# Reading a nanobody interface, substitution by substitution

A phenylalanine keeps company with a cluster of acidic side chains on our target, a DUF6894 domain-containing protein from Bradyrhizobium sp. The binder is a nanobody, numbered sequentially like the target. Every structure and outcome here is computed, not measured.

Target: MPRYFFNVYHDRALIDDEGEELPDKHTAWKEATMTTGQMLQSMDGSFLPGTEWRLEVTDEFANPLYVIHVIAEKPR

Starting nanobody: QVQLVESGGGLVQAGGSLRLSCAASGSSISDYNMGWYRQAPGKQRELVAVIINGRRKLYADSVEGRSTISSDNAKNTVYLQLSSLKPEDTAVYYCNAKRYNPDSEDGVDNYWGQGTQVTVSS

Predicted complex (target, then binder):
């Protein structure tokens, strides 16, 4: 089974050094969205407007497959 | 209500290892995203490691390759193994439990332990 890595970047890098064996990249995408939701909840208000948060999914060869950007803005 | 009690801190020489423990009571750790944070003197509290959804482990880049977070659901305990310790790892280490709760004011149940001191001498 392919192995996928889910790294998070905001004010610093959070590294998934173990990765996870998943059947395909579509399953990796579902895991990325779930992880994103749980990570944003974990920030407990520290994700401030005007900053960027991203999660990158790679394969075991470090090829990027998906990137989720979360951008918060204060309109006025 | 969840209570978290950290232990295993102490004074250690650079290059050494420590295993921190966080015993939880009042609820199962399997219901929470469990994490370890640290705060050095004069600095903001920072994330060290977290277990998301009971399986996805993420590590701050400053400790990547030198730390392992793990859990034992039967003992309701979360661990942080630190190795190749450096003086900059000196901090109070805190256990944290967070979960989504739409009925709470902030949408999150968020519990902290009292902390355990880790001091790394050169």
């Amino acid at each position: 089974m392919p192995r996928y890595f889910f790294n998070v970047y905001h004010d610093r890098a959070l590294i998934d050094d173990e990765g996870e064996e998943l059947p395909d990249k579509h399953t990796a995408w579902k895991e990325a969205t779930m992880t994103t939701g749980q990570m944003l909840q974990s920030m407990d208000g520290s994700f401030l407007p005007g900053t960027e948060w991203r999660l990158e999914v790679t394969d075991e060869f470090a090829n990027p497959l998906y990137v989720i950007h979360v951008i918060a803005e204060k309109p006025r | 209500q969840v209570q978290l009690v950290e232990s295993g801190g102490g004074l250690v020489q650079a290059g050494g290892s420590l295993r921190l423990s966080c015993a939880a009571s009042g609820s199962s750790i399997s219901d929470y995203n469990m994490g370890w944070y640290r705060q050095a003197p004069g600095k903001q509290r920072e994330l060290v490691a977290v277990i998301i959804n009971g399986r996805r482990k993420l590590y701050a880049d400053s400790v990547e390759g030198r730390s392992t977070i793990s859990s034992d659901n039967a003992k309701n305990t979360v661990y942080l193994q630190l190795s190749s310790l450096k003086p900059e790892d000196t901090a109070v280490y805190y256990c944290n439990a967070k979960r989504y709760n739409p009925d709470s004011e902030d949408g999150v149940d968020n519990y902290w332990g009292q902390g355990t001191q880790v001091t790394v001498s050169s």

Each step alters the best design so far. Substituted residues are always the binder's, and the partners they touch are the target's.

## 1. I52T+N53Q+R56I

In CDR2, I52 and N53 rest against target Q38, and I52 also against M39. R56 contacts F6, hydrogen-bonds to T35 and forms salt bridges with D16, E20 and E31. What happens to target engagement?

It is predicted to weaken greatly, and no reliable pose emerges. Isoleucine cannot pair with the acids, a likely cause.

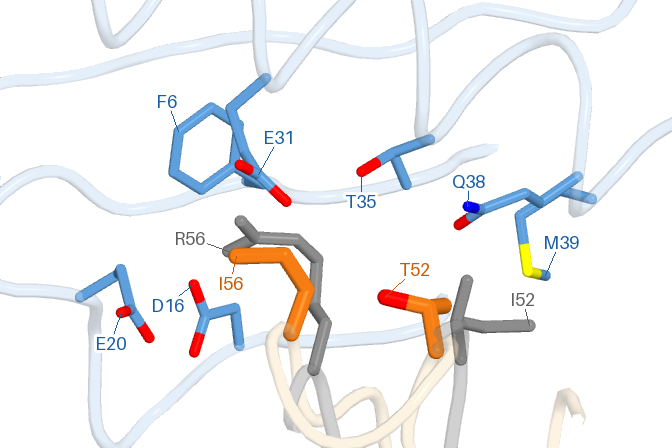
R56I and I52T near target D16, E20, E31 and M39, with old side chains gray, new ones orange and target residues blue. In every panel, a dashed line is a polar contact in that particular model; the text goes by what most predictions agree on, which may be fewer bonds.

## 2. R56K+K57L+K98L

Beside R56 and its acidic partners, K57 pairs with target E18, while K98 in CDR3 leans on S42 and D44. Is this bad news for binding?

Yes, predicted binding suffers badly, and the pose is uncertain. Shedding positive charge probably suits this acidic surface poorly.

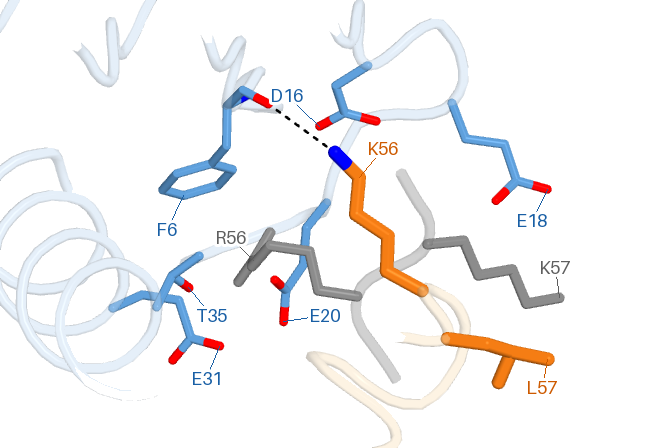
R56K and K57L near target D16, E18, E20 and E31.

## 3. L58H+Y59I

L58 contacts target D16 and M39. Y59 lies against D17 and hydrogen-bonds to I15, backbone to backbone. Does the variant gain or lose affinity?

It loses a great deal of predicted affinity and has no dependable placement. Polar histidine may be a poor neighbor for methionine.

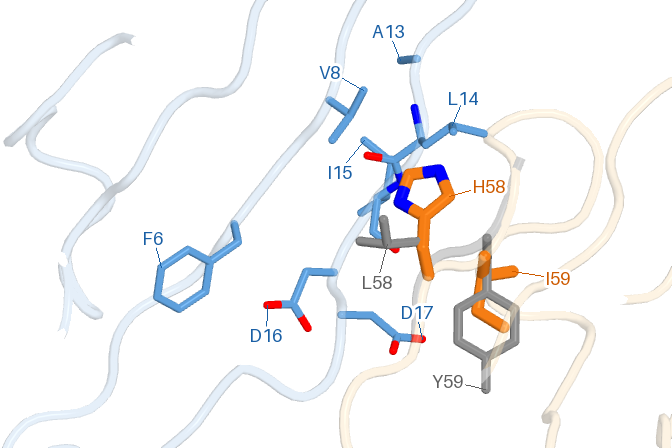
L58H and Y59I, laid onto the earlier design's pose, near target L14, I15, D16 and D17.

## 4. Y59H+Y100I

Y59 meets target I15 and D17, and Y100 in CDR3 rests on Q41. How does this variant stack up?

Predicted binding is roughly level, and the starting design stays. H59 keeps the backbone bond and I100 still touches Q41, so neither tyrosine seems essential. Packing on D17 goes, but binder E64 also stops crowding that like charge.

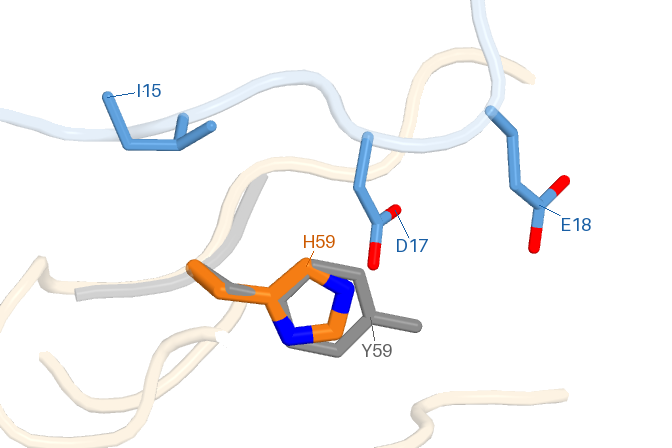
Y59H near target I15, D17 and E18.

## 5. Y59W+Y100F

The same tyrosines, facing target I15, D17 and Q41, now become other aromatics. What do you expect for engagement?

It is predicted to weaken, leaving the pose in doubt. Tryptophan may be too bulky here, though its effect is not isolated.

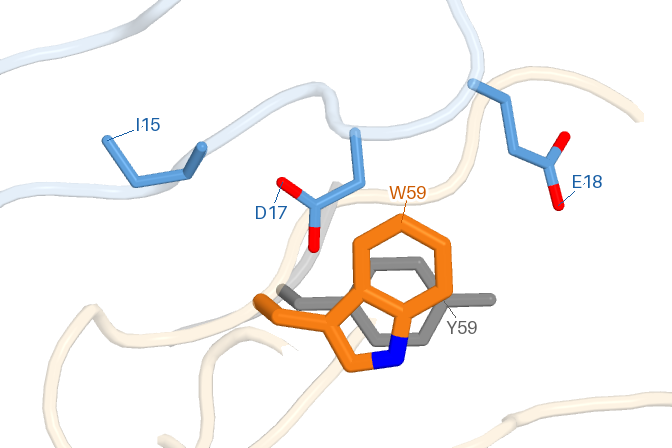
Y59W near target I15, D17 and E18.

## 6. V50L+G54Q+R55K

In CDR2, V50 and G54 have no steady partners, while R55 pairs with target E20 and E31. Does binding suffer?

No, predicted binding rises, and all three substitutions carry forward. K55 keeps the salt bridges, L50 grazes M39, and Q54 finds no lasting contact. Leucine's longer reach may help, but the credit cannot be divided.

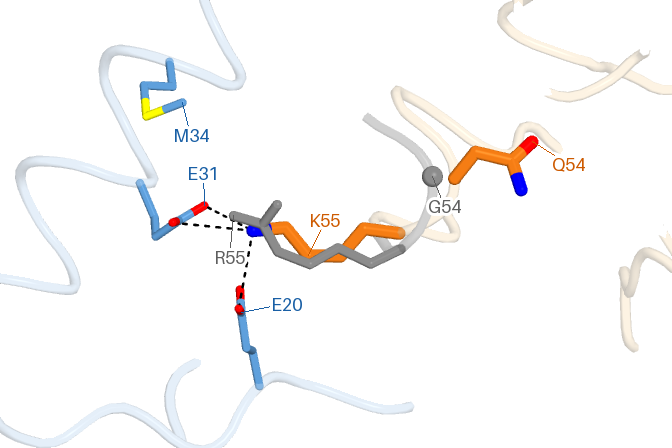
R55K and G54Q near target E20, E31 and M34.

## 7. N53D+R56K+L58W

N53 touches target Q38, R56 bridges the acidic cluster, and L58 nestles among V8, L14, D16 and M39. Is affinity gained or lost?

Predicted affinity falls sharply. D53 only brushes Q38, K56 bridges only E31, and binder K55 loses that partner. W58 hydrogen-bonds to the F6 backbone, and binder Y37 and L50 reach S42, evidently without compensating. Lysine probably cannot span the acids as arginine's broad guanidinium group does.

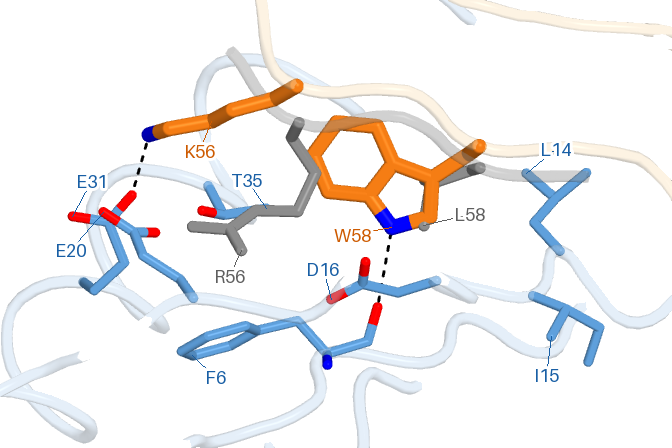
L58W and R56K near target F6, L14, D16, E20 and E31.

## 8. R56K+Y59D+Y100F

R56 holds the target's acids, Y59 meets I15 and D17, and Y100 touches Q41. Where does this variant stand?

It is predicted far behind, with no trustworthy pose. Losing arginine and placing an acid near D17 could both contribute.

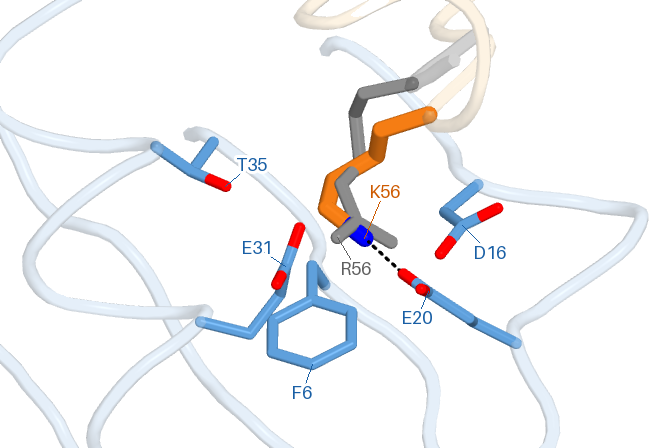
R56K near target F6, D16, E20, E31 and T35.

## 9. R56K+L58M+K98N

R56 and L58 share target D16, L58 also fills a greasy patch, and K98 contacts S42 and D44. What follows for engagement?

The prediction is much weaker engagement and an unresolved pose. Although the first two substitutions look conservative, shape may matter as much as chemical class.

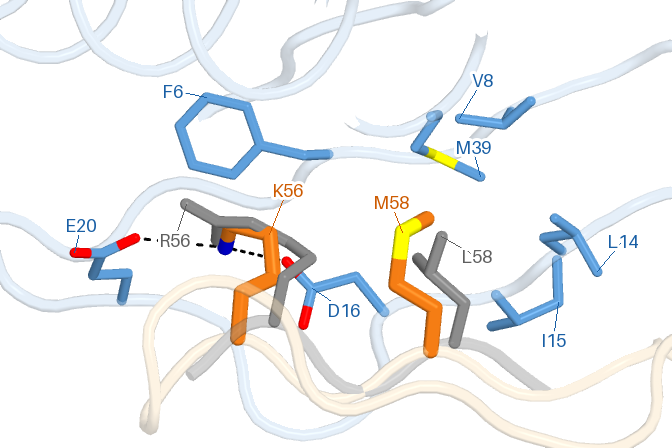
L58M and R56K near target F6, V8, L14, D16 and M39.

## 10. R56H+Y100L+V108T

R56 sits in the acidic cluster. In CDR3, Y100 touches target Q41, and V108 skims Q41 and D44. Is this bad news?

Yes, modelled binding drops steeply, with no convincing pose. Histidine, shorter and mostly uncharged, is unlikely to preserve arginine's salt bridges.

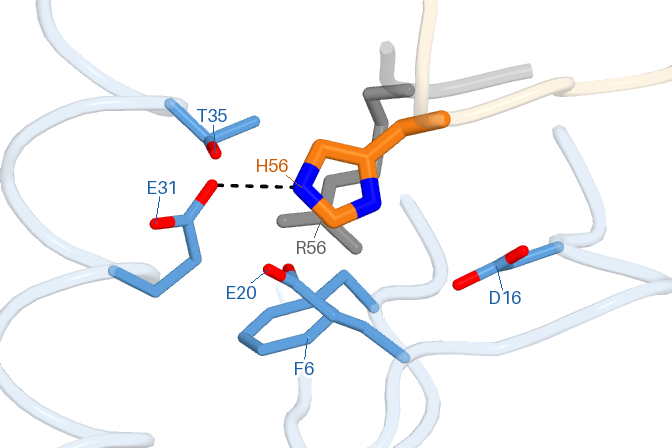
R56H near target F6, D16, E20 and E31.

## 11. L50N+K55G+N110D

L50 grazes target M39, K55 pairs with E20 and E31, and N110 in CDR3 hydrogen-bonds to D44. Does affinity rise or fall?

Computed affinity falls a long way, and the placement is unclear. Removing a positive charge and adding a negative one beside D44 plausibly both hurt.

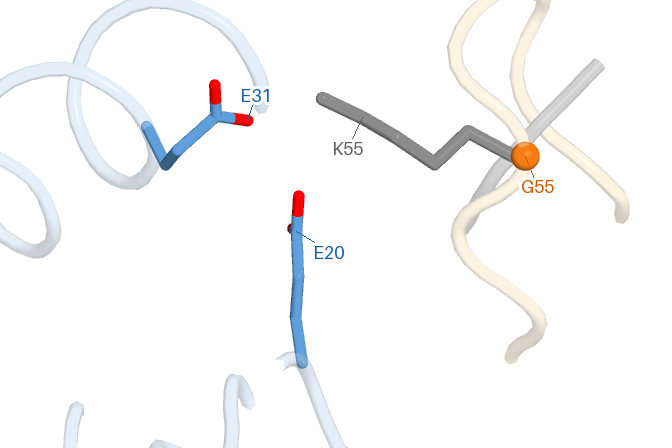
K55G near target E20 and E31.

## 12. Q54G+K55R+K98L

Two substitutions restore starting residues. Q54 has no steady partner, K55 bridges target E20 and E31, and K98 contacts S42 and D44. How does the variant compare?

It comes out behind in predicted binding. R55 and L98 keep the same partners, G54 has none, and binder L50 settles against M39. These contacts do not explain the loss, though leucine offers D44 no opposite charge.

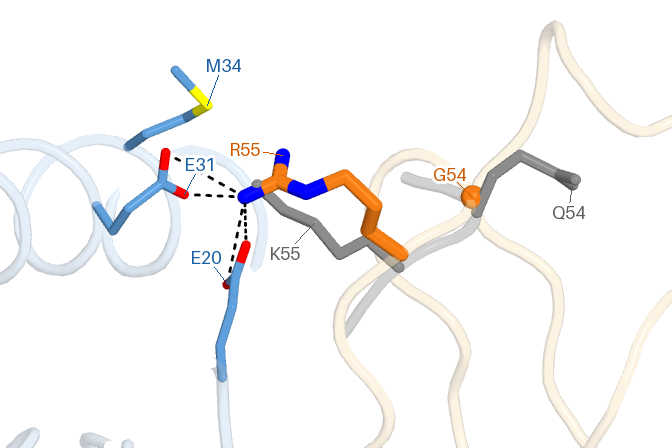
K55R and Q54G near target E20, E31 and M34.

## 13. K55Y+Y59V

K55 pairs with target E20 and E31, while Y59 meets I15 and D17. What is the consequence for engagement?

Weaker engagement is predicted. Y55 touches both glutamates and hydrogen-bonds to E31, probably a poor trade for salt bridges. V59 keeps the backbone bond and packs against I15, while binder G65 bonds to D17.

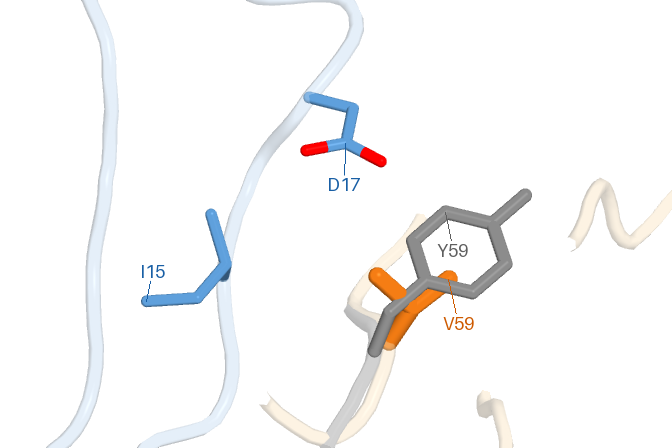
Y59V near target I15 and D17.

## 14. L58Y+Y59W+V108H

L58 occupies the patch around target V8, L14 and M39, Y59 bonds to I15, and V108 skims Q41 and D44. Is binding in trouble?

Yes, predicted binding suffers severely, and no firm pose appears. Enlarging adjacent side chains may crowd the backbone pairing.

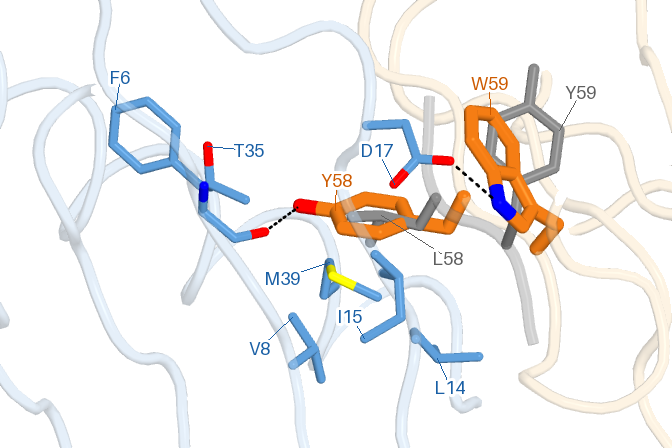
L58Y and Y59W near target V8, L14, I15, D17 and M39.

## 15. N33S+I52L

N33 in CDR1 brushes target Q38 and S42, and I52 rests on Q38 and M39. Is affinity gained or lost?

Predicted affinity is gained, and both substitutions carry forward. S33 has no steady contact, L52 keeps the same partners, and binder K98 now hydrogen-bonds to the S42 backbone. Together they may let the binder sit better against the helix.

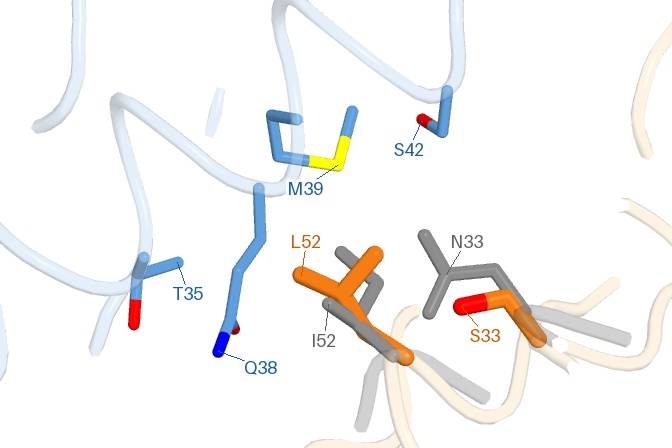
I52L and N33S near target T35, Q38, M39 and S42.

## 16. D103E+E105G+G107P

None of these CDR3 residues steadily touches the target. How does the variant stack up?

It is predicted to be ahead, and all three carry forward. The new residues make no steady contacts either, and binder D106 even approaches the like-charged D44. Contacts leave the gain unexplained, though a stiffer, less acidic loop might help.

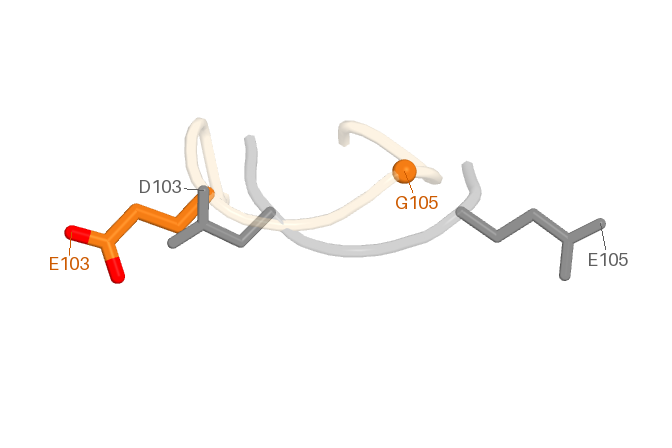
D103E and E105G, with no target residue close enough to be drawn.

## 17. L52M+L58M+Y59V

L52 contacts target Q38 and M39, L58 contacts L14, D16 and M39, and Y59 meets I15 and D17. What should engagement do?

It is predicted to weaken greatly. M52 keeps its partners, M58 trades D16 for F6 and V8, and V59 packs against I15. Binder D61 gains a salt bridge to R12, but L50, N53 and K98 each lose packing, suggesting a disturbed fit.

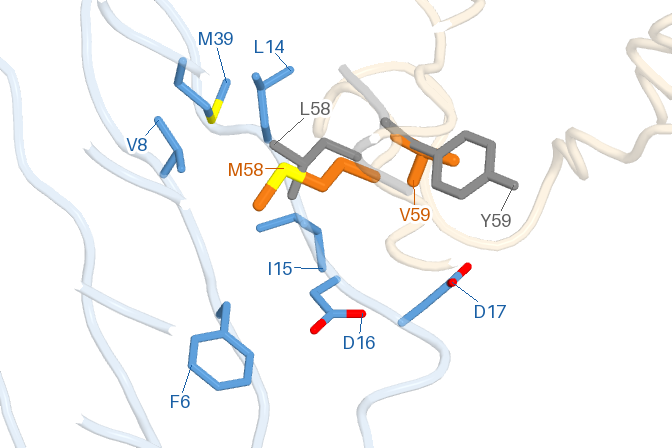
L58M and Y59V near target F6, V8, L14, I15 and M39.

## 18. L52I+Y59D

L52 rests on target Q38 and M39, and Y59 bonds to I15 and lies against D17. Is this bad news for binding?

Yes, predicted binding suffers heavily. I52 keeps its partners and D59 the backbone bond, but aspartate now faces D17, probably repelling it. Binder S62 gains a hydrogen bond to R12, while R56 loses T35 and L50 loses M39.

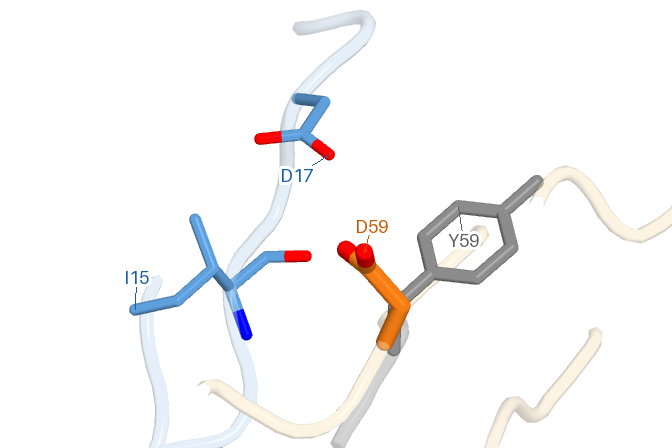
Y59D near target I15 and D17.

## What this target wants

The best design overall comes from step 16 and carries N33S+V50L+I52L+G54Q+R55K+D103E+E105G+G107P. It is predicted to bind far better than the start, with a confidently modelled interface.

Final nanobody: QVQLVESGGGLVQAGGSLRLSCAASGSSISDYSMGWYRQAPGKQRELVALILNQKRKLYADSVEGRSTISSDNAKNTVYLQLSSLKPEDTAVYYCNAKRYNPESGDPVDNYWGQGTQVTVSS

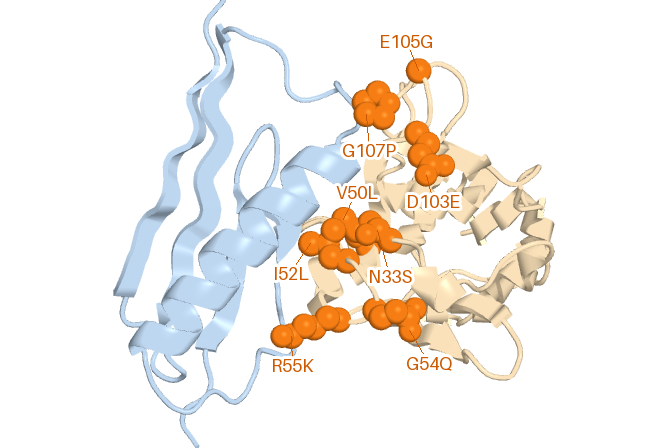
The whole final complex, target pale blue and binder pale orange, with side chains that differ from the start as orange spheres.

The predictions favor a positively charged CDR2: arginine at 56 facing target D16, E20 and E31, supported by lysines at 55 and 57. They favor leucines at 50, 52 and 58 around target M39. Every variant replacing R56 or L58 fares much worse, although always alongside other substitutions.

Binder positions 59 and 61 pair with the backbone of target I15 and A13, and tyrosine or histidine appears to suit 59. Framework E46 and L47 meet target R12 and L14, while K98 and N110 supply a positive charge and a hydrogen bond at target D44.

The predictions argue against stripping these positive charges, adding bulk at 58 or 59, and placing acids at 59 or 110, beside the target's own aspartates.